# Tuning a nanobody against a Sphingomonadales dehydrogenase

The target is a dehydrogenase from Sphingomonadales.

Target sequence: MKKSLLICAMTALAFSSGASAARETVAQKGEARLAKMLEGRVAGEPRSCIPVMLSDRLQVIDQTAVVYDAGKTIYVARPQNPKSLDSDDILVIKRFGSELCKQDVIHTIDRTMGFMTGVIFLDDFVPYTKP

Starting nanobody, numbered sequentially along the chain: QVQLVESGGGLVQPGGSLRLSCAASRSISGFVYMGWYRQAPGKERESVASHVDDILTYYADSVKGRFTISRDNAKNTVYLQMNSLKPEDTAVYYCTTLEADSVEPSWGQGTQVTVSS

Predicted complex (target, then binder):
């Protein structure tokens, strides 16, 4: 709801004659994509860890969220450092077991040239399910 | 912090070869990143070669086909084999690593490579 209100507030601020000409920011595009993915779903209780059985279902939405689409449930974790979250990077996480936790250190590496780009810090995972 | 010590630099003629070594103070098994950067005078430090998550290997376009990164886990050592060296390869070469649980990389002190007639 807070993110939907931010999207609505951004839409409401488009009343100004100049706002309709402005390019949508990366963060605005990310929120729109996330909102579309979550249509018809409701948030559940936040969790520190989630099961990740199929790593190819882990997605990055630029400057917005890390998303794990487990089919029935979509898990969403927001970065504490959103500008560092870039879908052109590889996320590297060395851990034991099948869980991904917000306290896991997530390194980012440039996908094309392989240099270090940073670290991502996540907030809790929020599960989204259809009622 | 892991300590990294580079060696193997020096003066070499164009077309020559050098092998750089980077000895780590502890096991390099499970490091998420091991790589080589270089910095020429007046230039920004740039990535040269890297090994990511024991699976992926990358090279800068300027060194592809000439340089090879490798490692020996038993010796806790990372190598950079540099062949067909050019004057443009002249720089201080730095070894760097990321441990899985560290938020910042470790850096060596650097080793000078000079390619000159």

Every structure and effect described here comes from computational prediction, not from measurement.

## Contacts across the CDR loops

Q: The first step combines M34V in CDR1 with D101T in CDR3. The binder's Met34 has no consistent contact with the target, and its Asp101 only grazes target Val105. Is the prediction a gain, a loss, or a wash?

A: A gain, and both swaps carry forward. Val34 still has no regular partner, and Thr101 still grazes Val105. Nearby, binder Val32 picks up target Ile109, while binder Tyr33 loses target Phe115. CDR1 may have settled differently, but neither swap can be credited alone.

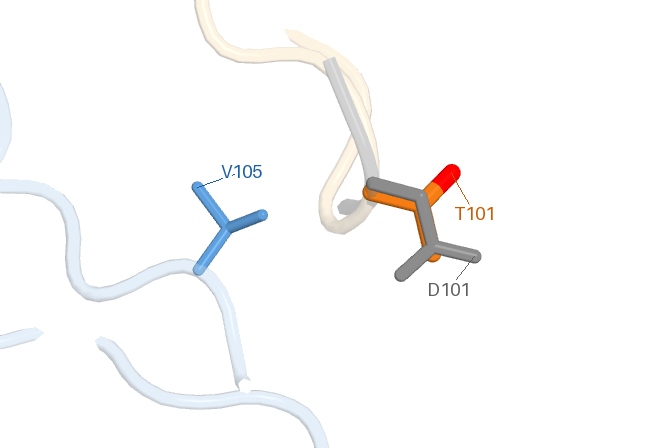
D101T beside target Val105, with the old side chain in gray, the new one in orange and the target in blue. Only one of the repeated predictions is pictured each time, with dashes for its possible hydrogen bonds; a bond that most other predictions lack is treated as absent in the text.

Q: Next come Y58F in CDR2 and A100G and S102W in CDR3. Tyr58 lies against the target's Thr112, Met113 and Gly114 and hydrogen-bonds to its Arg111 backbone. Ala100 rests on target Lys94, and the Ser102 backbone bonds to target His107. Which is predicted to bind more tightly, this variant or the best design so far?

A: The variant, so all three swaps stay. Phe58 gives up the hydrogen bond but keeps the other loop contacts, suggesting that the ring matters more than the hydroxyl. Gly100 only brushes target Lys94, Val105 and His107, and Trp102 retains the backbone bond. These contacts do not explain the gain.

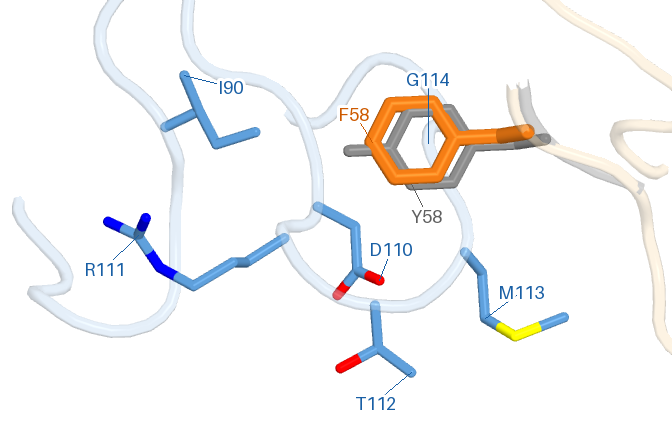
Y58F beside target Ile90 and the stretch from Asp110 to Gly114.

Q: V32Y replaces a CDR1 valine that sits against target Val92, Lys94 and His107. Would adopting it improve predicted binding?

A: No, it is a large setback. The variant cannot be placed on the target with confidence, so its contacts are unknown. A site that suits compact valine probably lacks room for tyrosine.

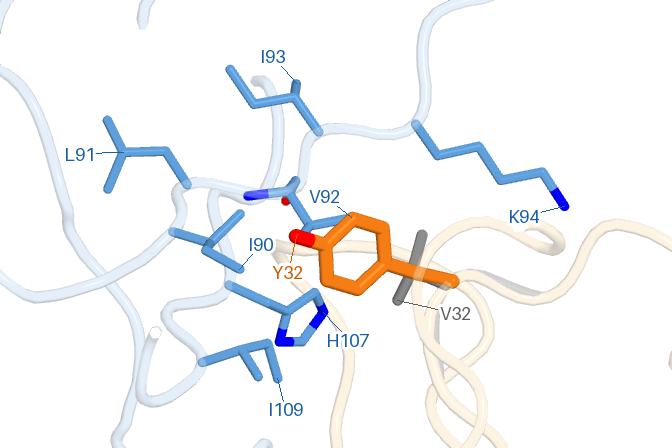
V32Y laid onto the earlier pose, near target Val92, Lys94, His107 and Ile109.

Q: This step joins G30D in CDR1, L56W in CDR2 and T96Y in CDR3. Gly30 and Leu56 lightly touch target Lys94 and Ile90, respectively, while Thr96 presses against target Met116. Should we expect a gain, a loss, or a wash?

A: A large predicted loss, with no reliable model of the complex. Every swap adds bulk, so crowding is plausible, but the responsible position cannot be singled out.

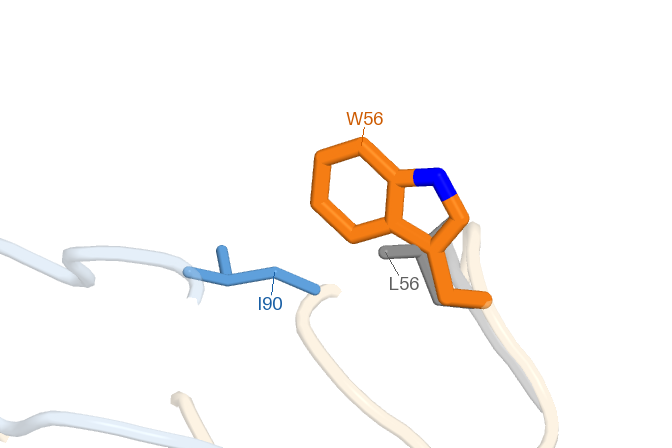
L56W superimposed on the earlier pose, beside target Ile90.

## The target loop from Arg111 to Met116

Q: Y33A in CDR1 comes with S50A in CDR2. Tyr33 contacts target Ile109 and Met116, and Ser50 hydrogen-bonds to the backbone of target Gly114. Which has the tighter modelled binding, this variant or the best design so far?

A: The best design so far, by a wide margin. The variant's placement is uncertain. Losing a ring that covers hydrophobic residues, a hydroxyl that can pair with backbone, or both may account for the drop.

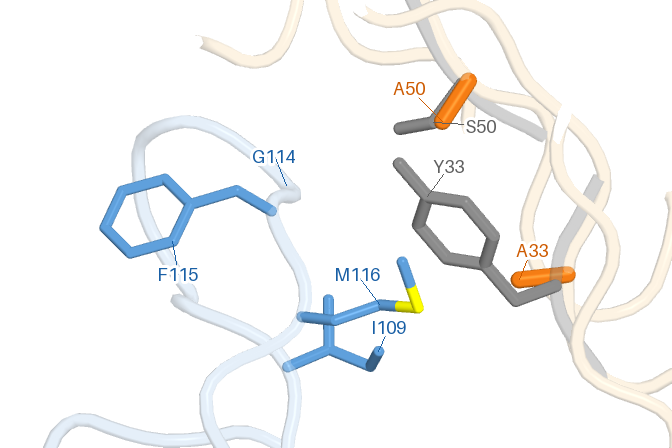
Y33A and S50A laid onto the earlier pose, with target Ile109, Gly114, Phe115 and Met116.

Q: F58K puts lysine in place of the CDR2 ring lying along target Thr112, Met113 and Gly114. Would it be expected to improve the binder?

A: No, the prediction is a major setback, and no dependable binding arrangement emerges. A flexible, charged side chain probably cannot reproduce the flat surface that phenylalanine offers this loop.

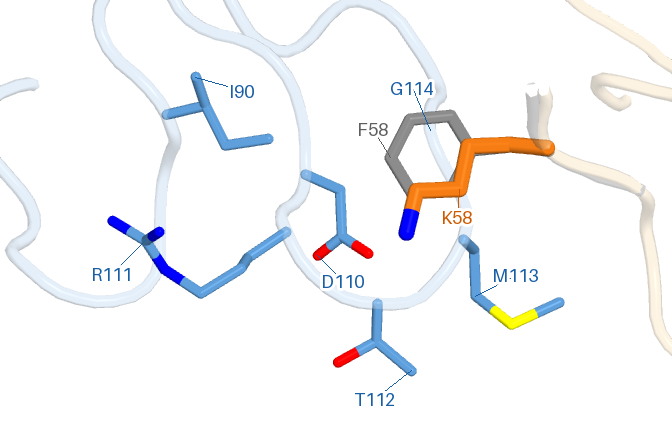
F58K overlaid on the earlier pose, near target Ile90 and Asp110 through Gly114.

Q: F58I gives the same binder position, facing target Thr112 through Gly114, a branched hydrophobic side chain. Is the computed result a gain, a loss, or a wash?

A: A large loss, again without a trustworthy placement. Hydrophobicity alone appears insufficient, which points to the reach and shape of the aromatic ring.

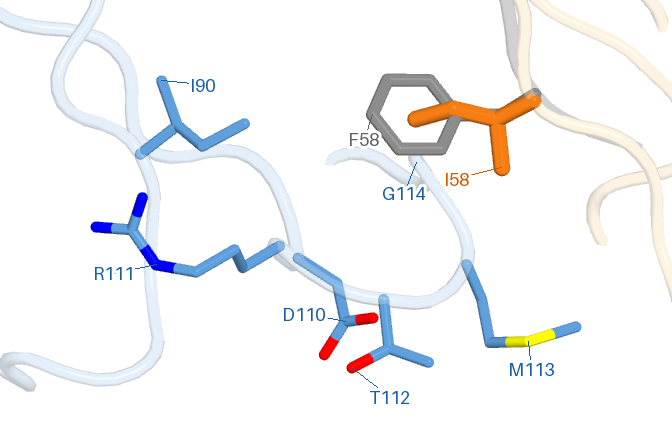
F58I overlaid on the earlier pose, alongside target Ile90 and Asp110 through Gly114.

Q: F58D sets a short, acidic side chain where Phe58 meets target Thr112, Met113 and Gly114. Does this variant or the best design so far have the stronger predicted binding?

A: The best design so far, by a long way. The variant's contacts cannot be assigned. Like lysine and isoleucine, aspartate lacks the ring, and burying its charge may add a further cost.

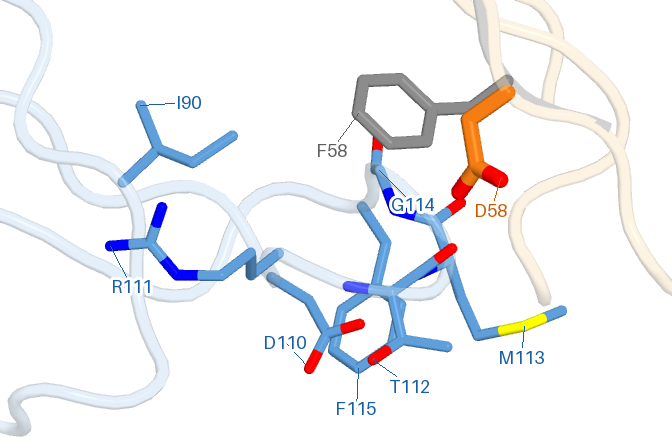
F58D laid onto the earlier pose, near target Ile90 and Asp110 through Phe115.

## Around the target's His107 and Ile109

Q: L98F enlarges a CDR3 residue that touches target His107 and Met116. Would taking this swap improve modelled binding?

A: No, it is a severe setback that leaves the binding geometry unresolved. Both side chains are hydrophobic, so the likely problem is shape: a broad, rigid ring may disturb a fit that leucine allows.

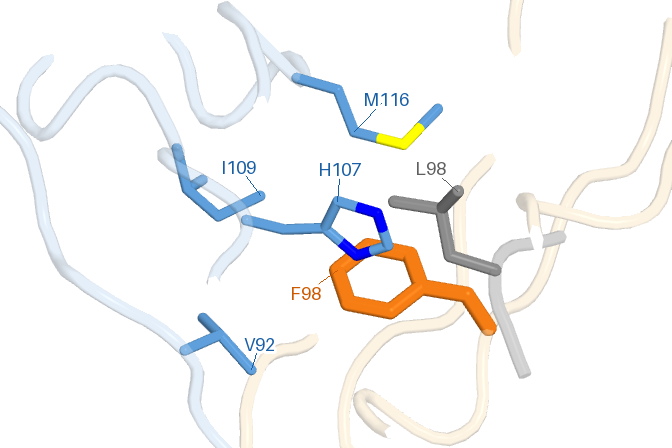
L98F with target Val92, His107, Ile109 and Met116.

Q: G30T and Y33V in CDR1 accompany S50Q in CDR2. Gly30 skims target Lys94, Tyr33 covers target Ile109 and Met116, and Ser50 bonds to the target's Gly114 backbone. Is a gain, a loss, or a wash predicted?

A: A large loss, with no convincing placement. Valine may fall short of tyrosine's partners, and glutamine may be too long for serine's site, but the three effects cannot be separated.

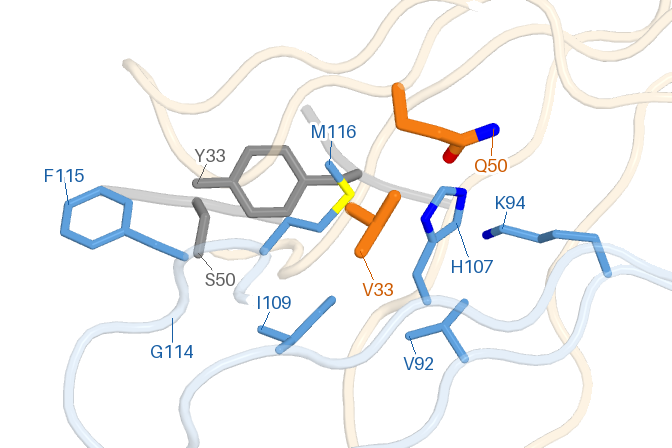
Y33V and S50Q amid target residues including Ile109, Gly114, Phe115 and Met116.

Q: Y33G removes the CDR1 side chain that meets target Ile109 and Met116. It comes with V103L in CDR3, where valine touches target Val105, Val119 and Phe121. Which is expected to hold the target more tightly, the variant or the best design so far?

A: The best design so far, and the gap is large. No reliable complex emerges for the variant. Every variant lacking binder Tyr33 fares badly, which suggests that its ring matters, although each also carries other swaps.

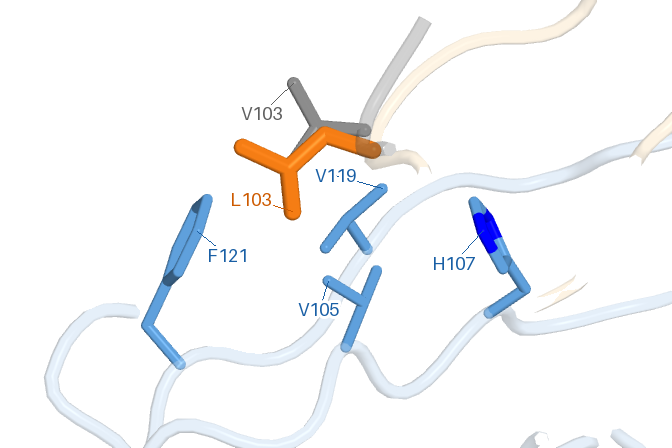
V103L superimposed on the earlier pose, with target Val105, His107, Val119 and Phe121.

Q: V32T in CDR1 joins S50N and F58V in CDR2. Val32 contacts target Val92, Lys94 and His107, Ser50 bonds to the target's Gly114 backbone, and Phe58 lines target Thr112 through Gly114. Would this set improve predicted binding?

A: No, it is a large setback, and the new contacts are uncertain. Removing the Phe58 ring could be enough, judging by the single swaps there. Added polarity at binder position 32 or bulk at position 50 may contribute.

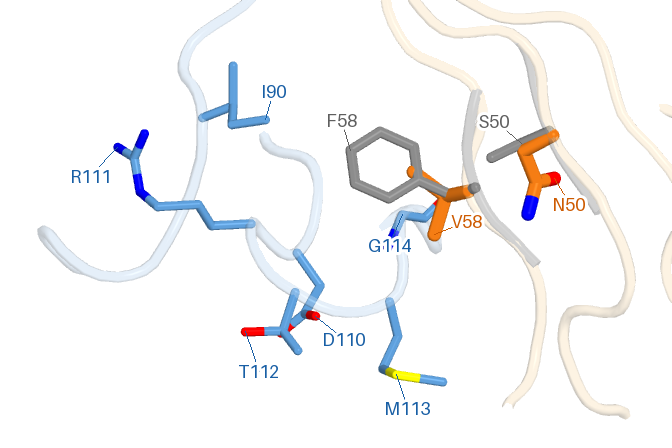
F58V and S50N laid onto the earlier pose, near target Ile90 and Asp110 through Gly114.

## The target's Ile90 and the patch around Phe121

Q: L56A shortens a CDR2 leucine that makes only glancing contact with target Ile90. Is the modelled effect a gain, a loss, or a wash?

A: A gain, and L56A joins the best design so far. Ala56 has no persistent target contact, but neighboring Ile55 now rests against target Ile90, and the backbone of binder Glu99 gains a hydrogen bond to target Lys94. Trimming a marginal side chain may let the surrounding loops seat better.

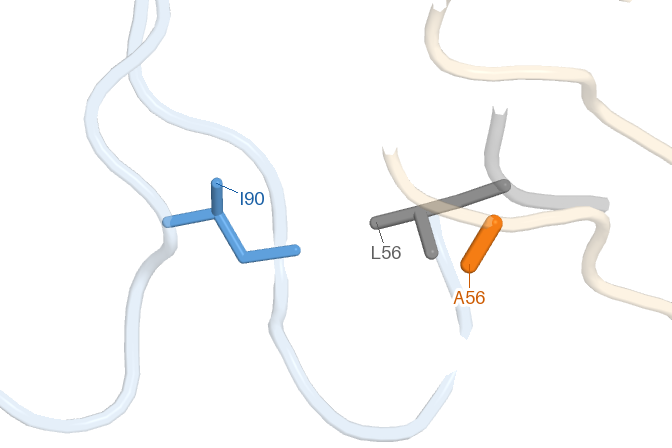
L56A beside target Ile90.

Q: V103I adds a carbon to the CDR3 valine, which now sits against target Val105 and Phe121. Which is predicted to bind more tightly, this variant or the best design so far?

A: The best design so far, so valine stays. Ile103 keeps both partners and binder Phe58 gains contact with target Arg111, but the backbone bond from binder Glu99 to target Lys94 disappears. The extra bulk may nudge CDR3 out of position.

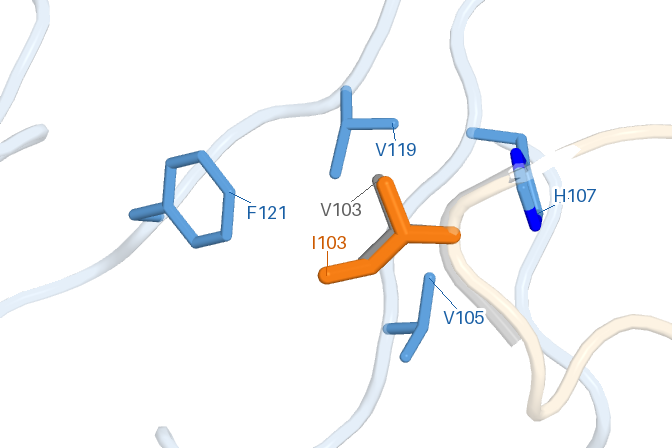
V103I with target Val105, His107, Val119 and Phe121.

Q: L98F and V103L come together in CDR3. Leu98 touches target His107 and Met116, and Val103 touches target Val105 and Phe121. Would adopting the pair improve computed binding?

A: No, it is a large setback. Phe98 keeps leucine's partners and adds target Ile109, while Leu103 keeps Phe121 but loses Val105. Target Lys94 loses its bond to the binder's Gly30 backbone and its contact with binder Val32, and binder Ile55 parts from target Ile90. The larger side chains may shift the nanobody at the expense of contacts elsewhere, consistent with the earlier result for L98F alone.

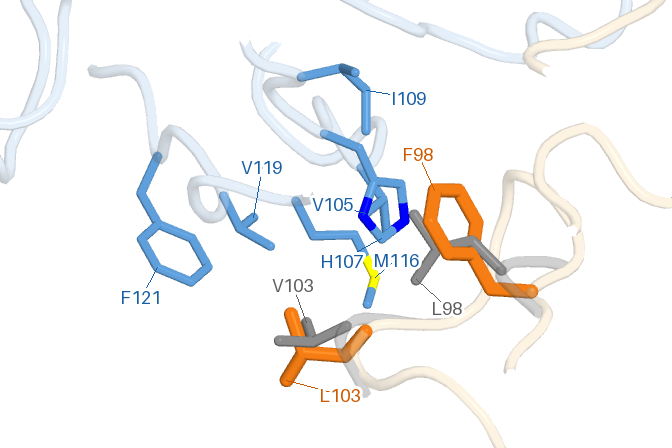
V103L and L98F with target Val105, His107, Ile109, Met116, Val119 and Phe121.

## The whole interface

The overall best design carries M34V, L56A, Y58F, A100G, D101T and S102W. It is predicted to bind far better than the starting nanobody, and its interface is modelled with confidence.

Final sequence: QVQLVESGGGLVQPGGSLRLSCAASRSISGFVYVGWYRQAPGKERESVASHVDDIATFYADSVKGRFTISRDNAKNTVYLQMNSLKPEDTAVYYCTTLEGTWVEPSWGQGTQVTVSS

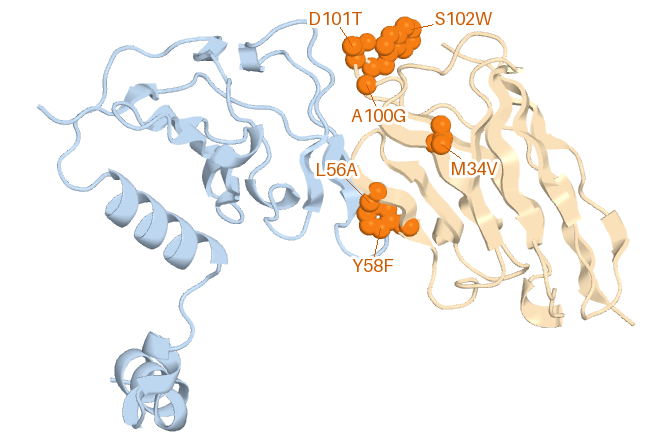
The final complex, with the target in pale blue, the binder in pale orange and side chains that differ from the start as orange spheres.

The predictions favor a binder that surrounds target Met116 with largely hydrophobic surfaces, here from Tyr33, Tyr37, Thr96, Leu98, Pro105 and Trp107. Hydrogen bonds reach the backbone of the same loop, from binder Tyr33 and Ser50 to target Gly114 and from binder Tyr37 to Met116. Elsewhere, binder Glu99 forms a salt bridge with target Lys94, and the binder's Trp102 backbone bonds to target His107.

On the binder, single swaps support an aromatic ring at 58, compact valines at 32 and 103, leucine at 98 and a small side chain at 56. Keeping Tyr33 and Ser50 is also favored, though that evidence comes from combined swaps. The predictions argue against replacing the ring at 58 with a charged or aliphatic side chain, and against adding bulk at 32, 98 or 103, even when it brings a new contact.